The surface this binder covers on its target, a nuclear transport factor 2 family protein from Verrucomicrobiota, takes in a helical stretch, neighbouring strands and two loops. It mixes acidic, basic and hydrophobic side chains. The binder is a 113-residue nanobody with three recognition loops, CDR1, CDR2 and CDR3.

Target sequence: MDTNNTISLPAVVASFLGAANRFDAVAAAACFTSDATFRDNGREFIGTAAIERLMTESNEVRPHITVTSAKVDGTTAGIVGTVVGNFPESPVELDFEFQLQDGKISQLTVS

Starting nanobody: QVQLQESGGGLVQPGGSLRLSCAASGTLLFLRDVGWYRQAPGKERELVASIDPFSDTDYAESVEGRFTISRDNVKNTLYLQMNSLKPEDTAMYYCRDDTRGSWGQGTQVTVSS

Predicted complex (target, then binder):
């Protein structure tokens, strides 16, 4: 029986977080399906090219995501992450909701 | 909750310059469609300039070539550099997170001799 201290993530989610924390926008975008969506407060970015461009812009502030909790249910994964970076309100707590398809991310919603 | 605080308004003579700032909290501006709006007395609030997460900008025809929108992601701050100011630019200027519909409280710009 797993304890609450163990956070188990789908492999592709862990890969995405690792790439994001290395500021590797190409590797992070490669974790998504070709038609994937990234949604942030009603703004939607479609496809890996758009996601890579967004990640590249975001890397200016050198964000580092630490997972504090996770809930995985079939093809969905919800995590709470503390994001530290070069911005005035650092650290900030964000919710990441992943939808998975064929071992890749088909949708990510950050809120 | 999103909080937007404008500053940098004031009284200036025609032909002068001002730089407006909008400090944000509760949102990361580089993930948002954000912009500057203005409202003169008796007129509708109008878009002045906007910038999206890809740093693509758009300007009202009346200010193009005179105003420049920019964003400092490290400071989480939006700017409007206003040059060659005209009396017609007199208005209350507002910062807005267009994605969330959140407004700042505004800063007054007055252009008069």
């Amino acid at each position: 029986m797993d304890t609450n201290n163990t956070i188990s993530l789908p492999a592709v989610v862990a890969s995405f977080l690792g790439a994001a924390n290395r500021f590797d926008a190409v590797a992070a975008a490669a974790c998504f399906t070709s038609d994937a969506t990234f949604r942030d407060n009603g703004r939607e970015f479609i496809g890996t090219a758009a996601i890579e461009r967004l990640m590249t812009e975001s890397n200016e502030v050198r964000p580092h995501i630490t997972v504090t909790s996770a809930k995985v249910d079939g093809t969905t994964a919800g995590i709470v992450g503390t994001v530290v970076g070069n911005f005035p309100e650092s650290p900030v707590e964000l919710d990441f909701e992943f939808q998975l398809q064929d071992g890749k991310i088909s949708q990510l919603t950050v809120s | 909750q999103v909080q937007l605080q404008e500053s940098g308004g004031g009284l200036v003579q025609p032909g002068g310059s001002l730089r407006l700032s909008c400090a944000a909290s509760g949102t990361l501006l580089f993930l948002r469609d954000v912009g500057w709006y203005r409202q003169a007395p008796g007129k509708e609030r109008e878009l002045v300039a906007s910038i999206d997460p890809f740093s693509d900008t758009d300007y009202a025809e009346s200010v193009e070539g005179r105003f420049t929108i920019s964003r400092d992601n490290v400071k989480n701050t939006l700017y409007l550099q206003m040059n060659s100011l005209k009396p017609e630019d007199t208005a209350m200027y507002y910062c807005r997170d267009d994605t969330r519909g959140s407004w700042g409280q505004g800063t007054q710009v007055t252009v008069s001799s």

Residues are numbered sequentially along each chain, with no antibody numbering scheme. Every structure here is computed, and each effect rests on a prediction of the interface rather than a measurement. Each trial makes one or more swaps in the binder and is compared with the baseline, the best design so far.

The first trial, Arg32Gln in CDR1, comes out flat in predicted affinity. Arginine forms a salt bridge with the target's Asp40 and rests against its Asn41, whereas glutamine only grazes Asp40. That charge pair appears dispensable, and the baseline stays.

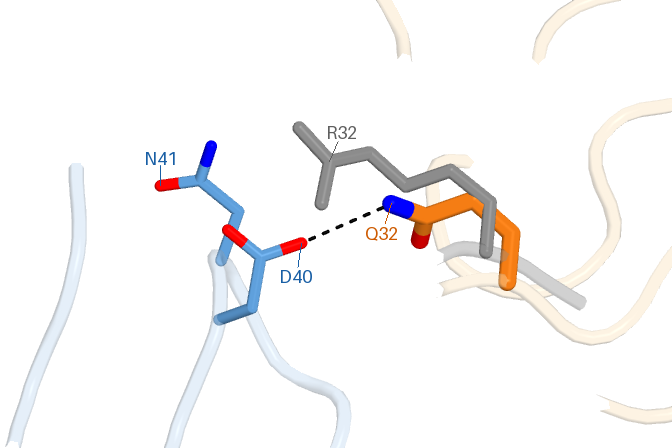
Arg32Gln beside Asp40 and Asn41, with the old side chain gray, the new one orange and target residues blue. The close-ups each come from a single predicted structure, whose polar contacts are dashed; the text counts only contacts that most of the models share.

For Arg32Asn with Asp56Asn in CDR2, the model suggests lower affinity than before. The original residues form salt bridges with the target's Asp40 and Arg53, respectively. The variant cannot be placed reliably on the target, so contacts cannot explain the loss, and both swaps are dropped.

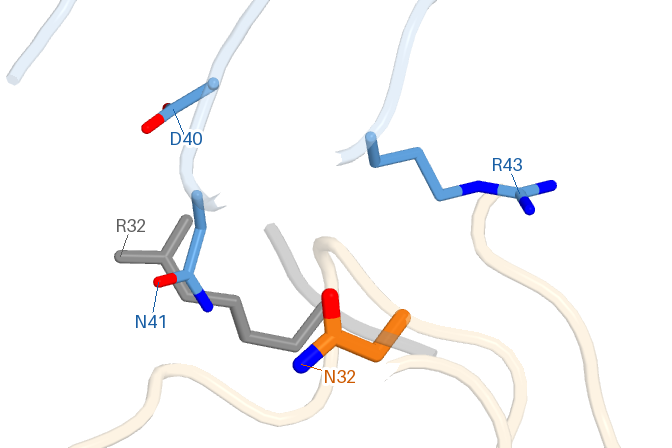
Arg32Asn with the target's Asp40, Asn41 and Arg43.

With Ser55Lys in CDR2, the binder's predicted hold tightens greatly. Serine makes a hydrogen bond to Glu57 on the target's helix. Lysine lies along that glutamate and forms salt bridges with both it and Glu60. A long, positive side chain seems well matched to this acidic pair, and the swap enters the baseline.

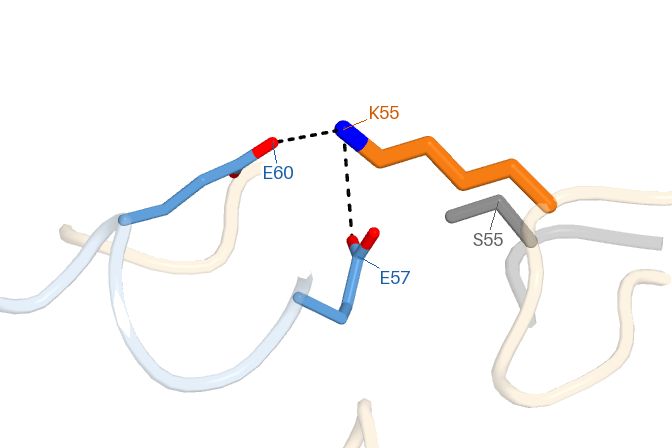
Ser55Lys with the target's Glu57 and Glu60.

Next come Gly26Arg in CDR1 and Lys55His, and predicted affinity is sharply down. The glycine backbone hydrogen-bonds to the target's Glu89, which arginine hardly reaches. Histidine, shorter than lysine and mostly neutral, replaces the salt bridges with a hydrogen bond to the target's Glu57. Either swap could contribute, and neither is kept.

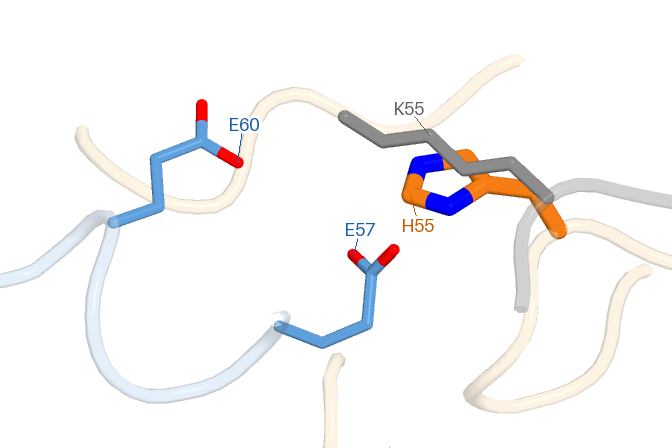
Lys55His with the target's Glu57 and Glu60.

The model suggests that Lys55Met leaves affinity far lower than before. Methionine is nearly as long as lysine but uncharged, and it just brushes the target's Glu57, with no salt bridge to either glutamate. Taken with serine and histidine, this points to charge as the likely source of lysine's advantage. Lysine stays.

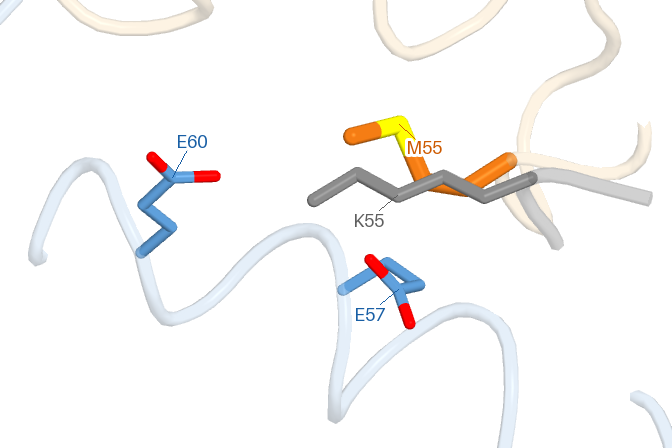
Lys55Met with the target's Glu57 and Glu60.

With Leu31Asn in CDR1, the computed hold is essentially unchanged. Leucine sits against the target's Asp40 and Leu54. Asparagine gives up Leu54 but stays against Asp40 and hydrogen-bonds to it. The polar gain may offset the hydrophobic loss, and the baseline stands.

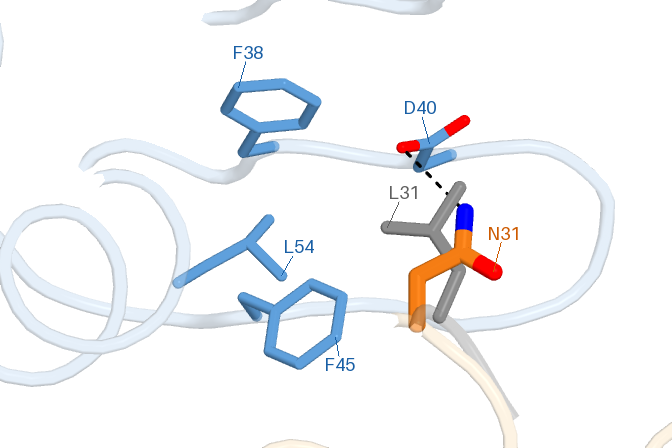
Leu31Asn with the target's Phe38, Asp40, Phe45 and Leu54.

For Leu28Lys, also in CDR1, predicted affinity is down. Leucine leans on Phe87 in a target loop, while lysine finds no lasting partner. An aromatic ring is probably better served by a hydrophobic neighbour than by a flexible, charged one, and the swap is discarded.

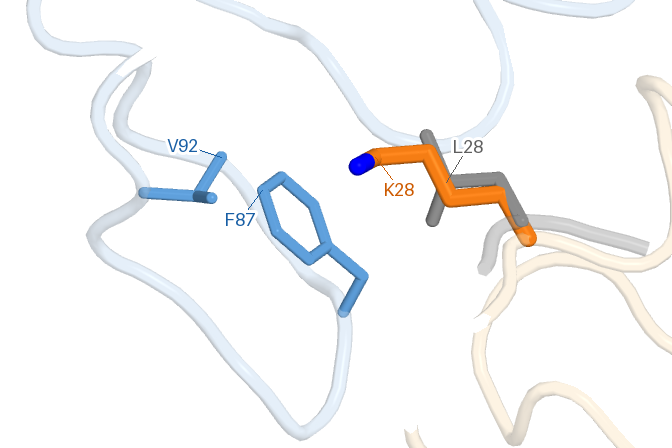
Leu28Lys with the target's Phe87 and Val92.

The model suggests that Leu28Ile leaves affinity lower too. Isoleucine is about as hydrophobic as leucine, yet it also loses the target's Phe87. It branches closer to the backbone, so shape seems to matter here as well as chemistry. Leucine remains.

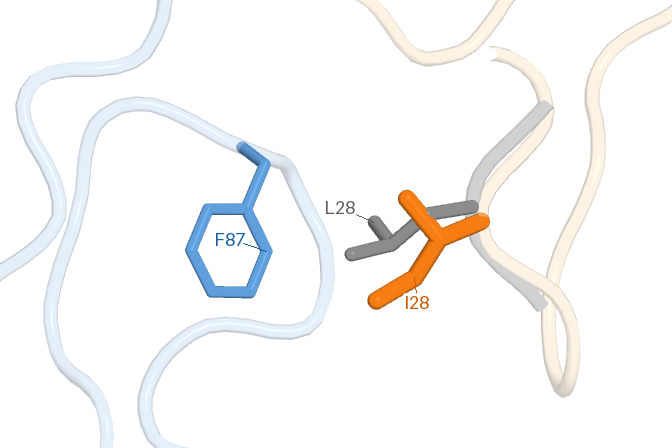
Leu28Ile with the target's Phe87.

With Asp58Asn in CDR2 and Thr99Ser in CDR3, the predicted hold loosens. Neither residue at binder position 58 makes a stable target contact. At 99, threonine rests on the target's Arg43, and serine, a methyl group smaller, scarcely meets it. That lost packing is a plausible cause, though an indirect effect from position 58 is possible. The pair is dropped.

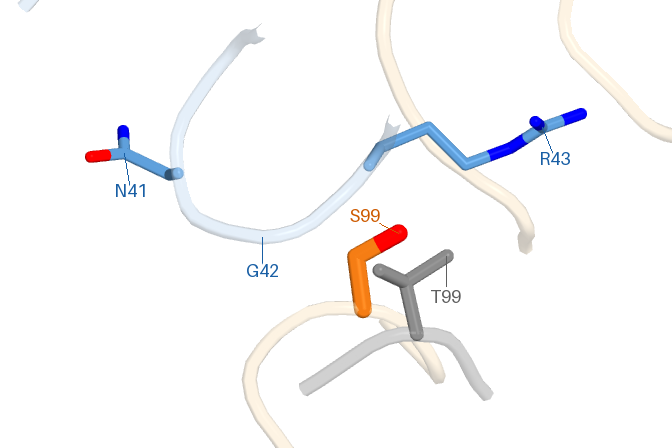
Thr99Ser with the target's Asn41, Gly42 and Arg43.

Leu28Trp with Phe30Thr, both in CDR1, sends predicted affinity down. Tryptophan keeps the target's Phe87 and reaches its Pro63 and Val83. Phenylalanine, however, spans Leu54, Glu57 and Ser58 on the target's helix, and threonine retains only Ser58. Lost coverage at 30 may outweigh the gain at 28, but this trial cannot separate them, and neither carries forward.

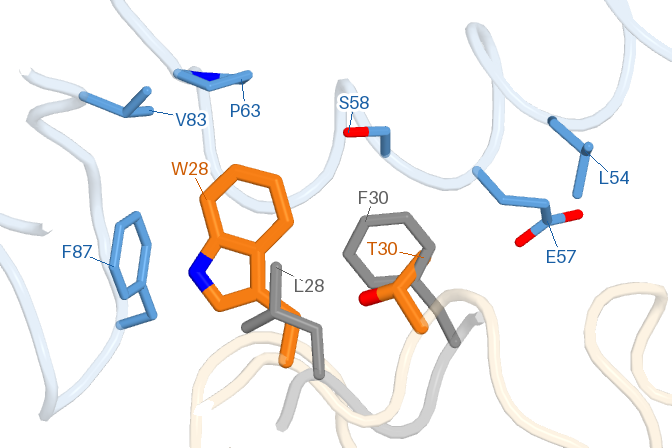
Leu28Trp and Phe30Thr with the target's Leu54, Glu57, Ser58, Pro63, Val83 and Phe87.

The model suggests that Phe30Met leaves affinity about where it was. Methionine keeps the target's Ser58 and exchanges its Leu54 and Glu57 for Val61. The binder's framework residues Arg71 and Asn73 also lose their bonds to Glu57, at no evident net cost. A sizeable hydrophobic side chain seems enough here, even without a ring. The baseline keeps phenylalanine.

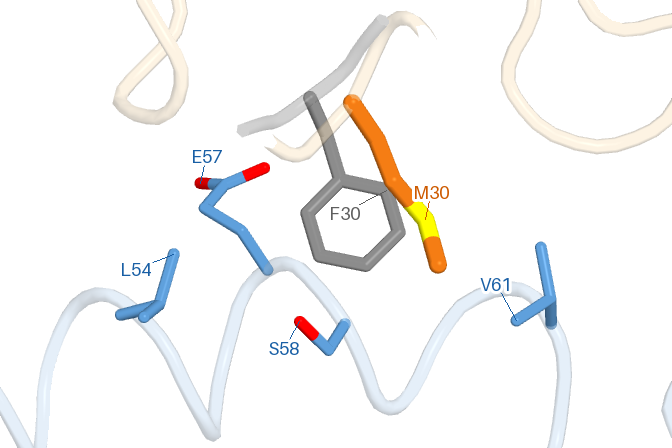
Phe30Met with the target's Leu54, Glu57, Ser58 and Val61.

With Pro53Ile in CDR2, the expected hold loosens greatly. Proline nestles against the target's Arg43 and Phe45, and isoleucine keeps only Phe45. The binder's Phe30, Leu31 and Phe54 also lose some packing. Proline restricts the backbone, so it may set a loop shape on which these neighbours depend. It stays in place.

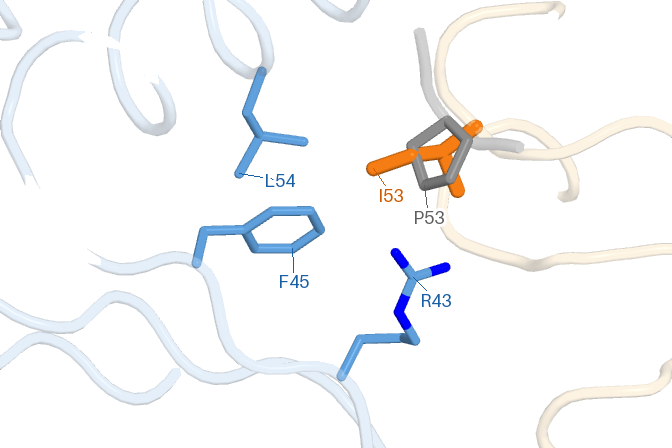
Pro53Ile with the target's Arg43, Phe45 and Leu54.

For Arg32Gln with Thr99Asn, predicted affinity is up. In this baseline, arginine lies against the target's Asn41 and bonds to its backbone, whereas glutamine hydrogen-bonds to the target's Asp40. Asparagine at 99 keeps threonine's contact with the target's Arg43 and adds Gly42. The binder's Arg100 gains a salt bridge to Asp40, although its Leu28 slips off Phe87. Arg32Gln alone was neutral on the starting design, which hints at a role for Asn99, but the swaps may cooperate. Both join the baseline.

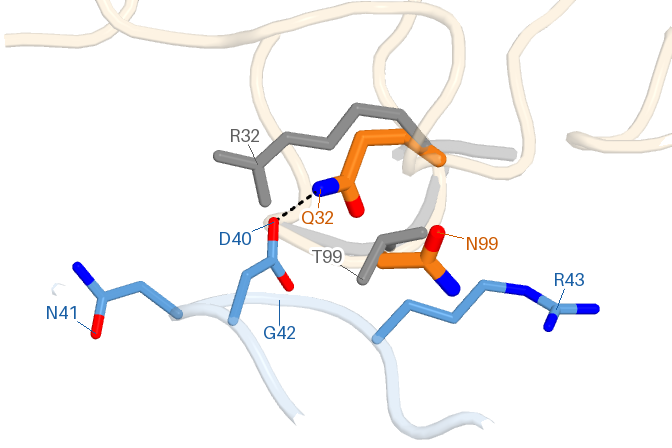
Arg32Gln and Thr99Asn with the target's Asp40, Asn41, Gly42 and Arg43.

The model suggests that Arg100Tyr in CDR3 leaves affinity roughly where it was. Tyrosine gives up the salt bridge to the target's Asp40 but keeps its Asn41 and adds Gly42. Elsewhere, the binder's Leu28 regains Phe87 and its Asp56 pairs with the target's Arg53, which may compensate. The baseline retains arginine.

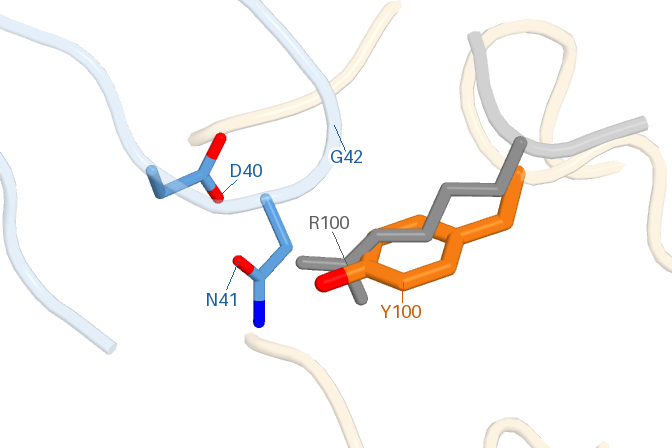
Arg100Tyr with the target's Asp40, Asn41 and Gly42.

With Leu31Thr, the predicted hold tightens. Threonine stays against the target's Asp40 and lets go of its Leu54. Around it, the binder's Leu28 returns to Phe87, its Gln32 shifts its hydrogen bond to the backbone of Asp40, and its Arg100 loses the salt bridge. A compact polar residue may let CDR1 settle better, though asparagine brought no gain on an earlier baseline and the contacts leave the cause uncertain. Threonine is carried forward.

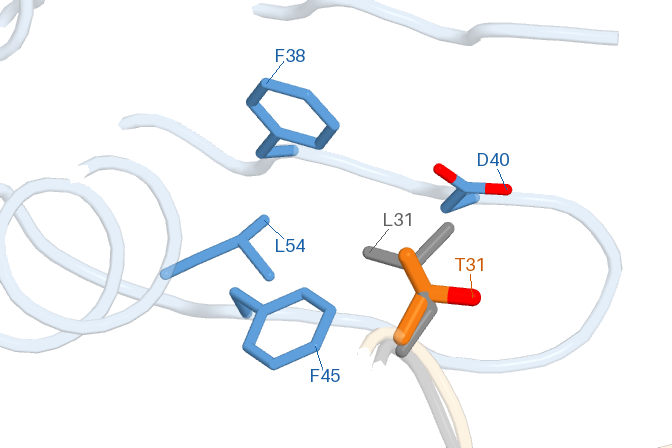
Leu31Thr with the target's Phe38, Asp40, Phe45 and Leu54.

Phe30Ser takes predicted affinity steeply down. Serine keeps none of the ring's contacts with the target's Leu54, Glu57 and Ser58. The binder's Arg71 and Asn73 lose Glu57 too, but that also happened with the tolerated methionine. Missing hydrophobic bulk is therefore the likelier explanation, and phenylalanine stays.

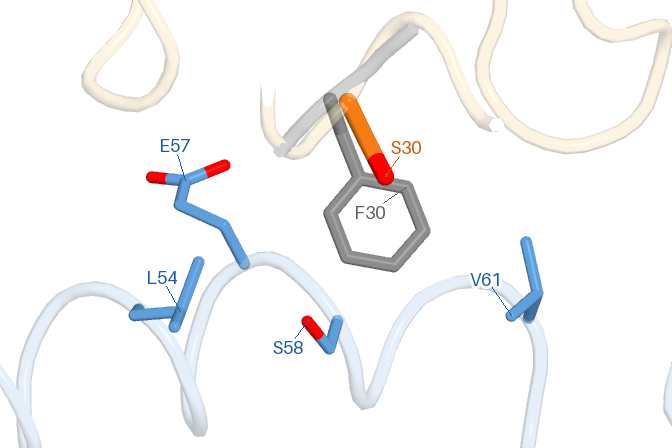
Phe30Ser with the target's Leu54, Glu57, Ser58 and Val61.

The model suggests that Asn99Phe leaves affinity lower than before. Asparagine in this baseline touches the target's Arg43, and phenylalanine covers both that residue and Gly42. However, the binder's Gln32 loses its bond to the Asp40 backbone, and its Asp33 no longer packs against Arg43. The ring may crowd these neighbours, and it is not kept.

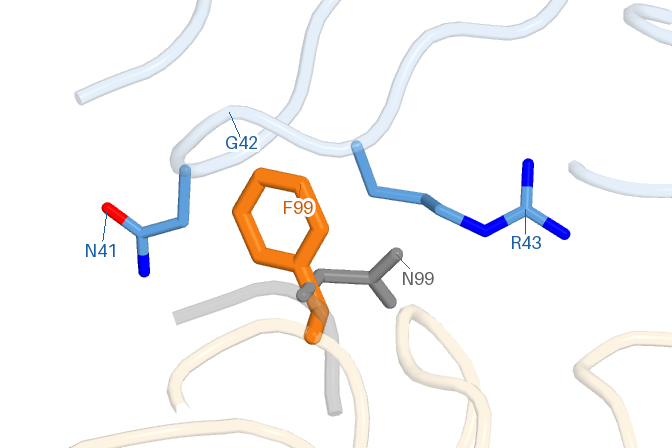
Asn99Phe with the target's Asn41, Gly42 and Arg43.

With Asp33Gln in CDR1, the computed hold loosens greatly. Aspartate sits against the target's Arg43 and forms a salt bridge with it, while neutral glutamine makes only glancing contact. The binder's Leu28 and Gln32 also lose their partners, Phe87 and Asp40. The charge pair probably helps anchor the whole loop, and aspartate remains.

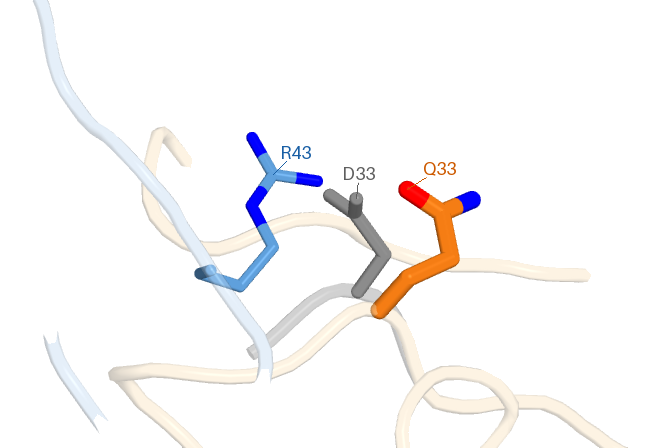
Asp33Gln with the target's Arg43.

The best design overall carries Leu31Thr, Arg32Gln, Ser55Lys and Thr99Asn. It is predicted to bind far better than the starting nanobody, with a confidently modelled interface.

Final nanobody: QVQLQESGGGLVQPGGSLRLSCAASGTLLFTQDVGWYRQAPGKERELVASIDPFKDTDYAESVEGRFTISRDNVKNTLYLQMNSLKPEDTAMYYCRDDNRGSWGQGTQVTVSS

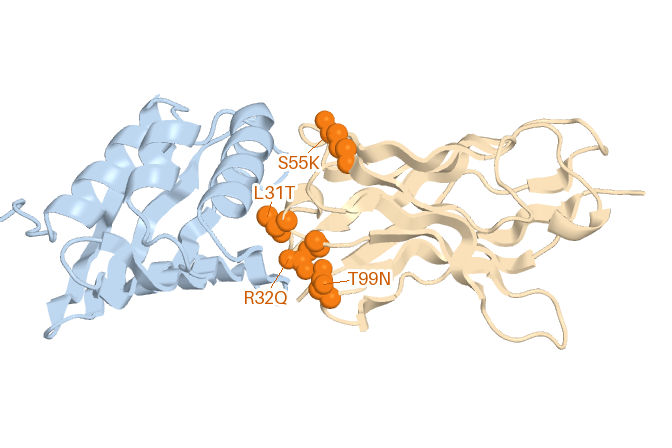
The final complex, with the target pale blue, the binder pale orange and side chains that differ from the start as orange spheres.

For this target, the predictions favor complementary charge at two sites: a long, positive side chain at binder position 55 for the target's Glu57 and Glu60, and aspartate at 33 for its Arg43. They also favor well-fitted hydrophobic residues, with phenylalanine or methionine at 30 against the helix, proline at 53 against the target's Arg43 and Phe45, and leucine at 28 beside its Phe87. The binder's Phe54 lies on the target's Phe45, Arg53 and Leu54, and its Gly26 bonds to the target's Glu89, but neither is tested alone.

Along the target's stretch from Asp40 to Arg43, the favored combination is modest in size and polar: Thr31, Gln32 and Asn99 on the binder. A salt bridge to Asp40 from position 32 or 100 appears optional. The predictions argue against removing the charge at 33 or 55, shrinking 30 to a small polar residue, replacing proline 53 with isoleucine, putting lysine or isoleucine at 28, or placing a bulky ring at 99.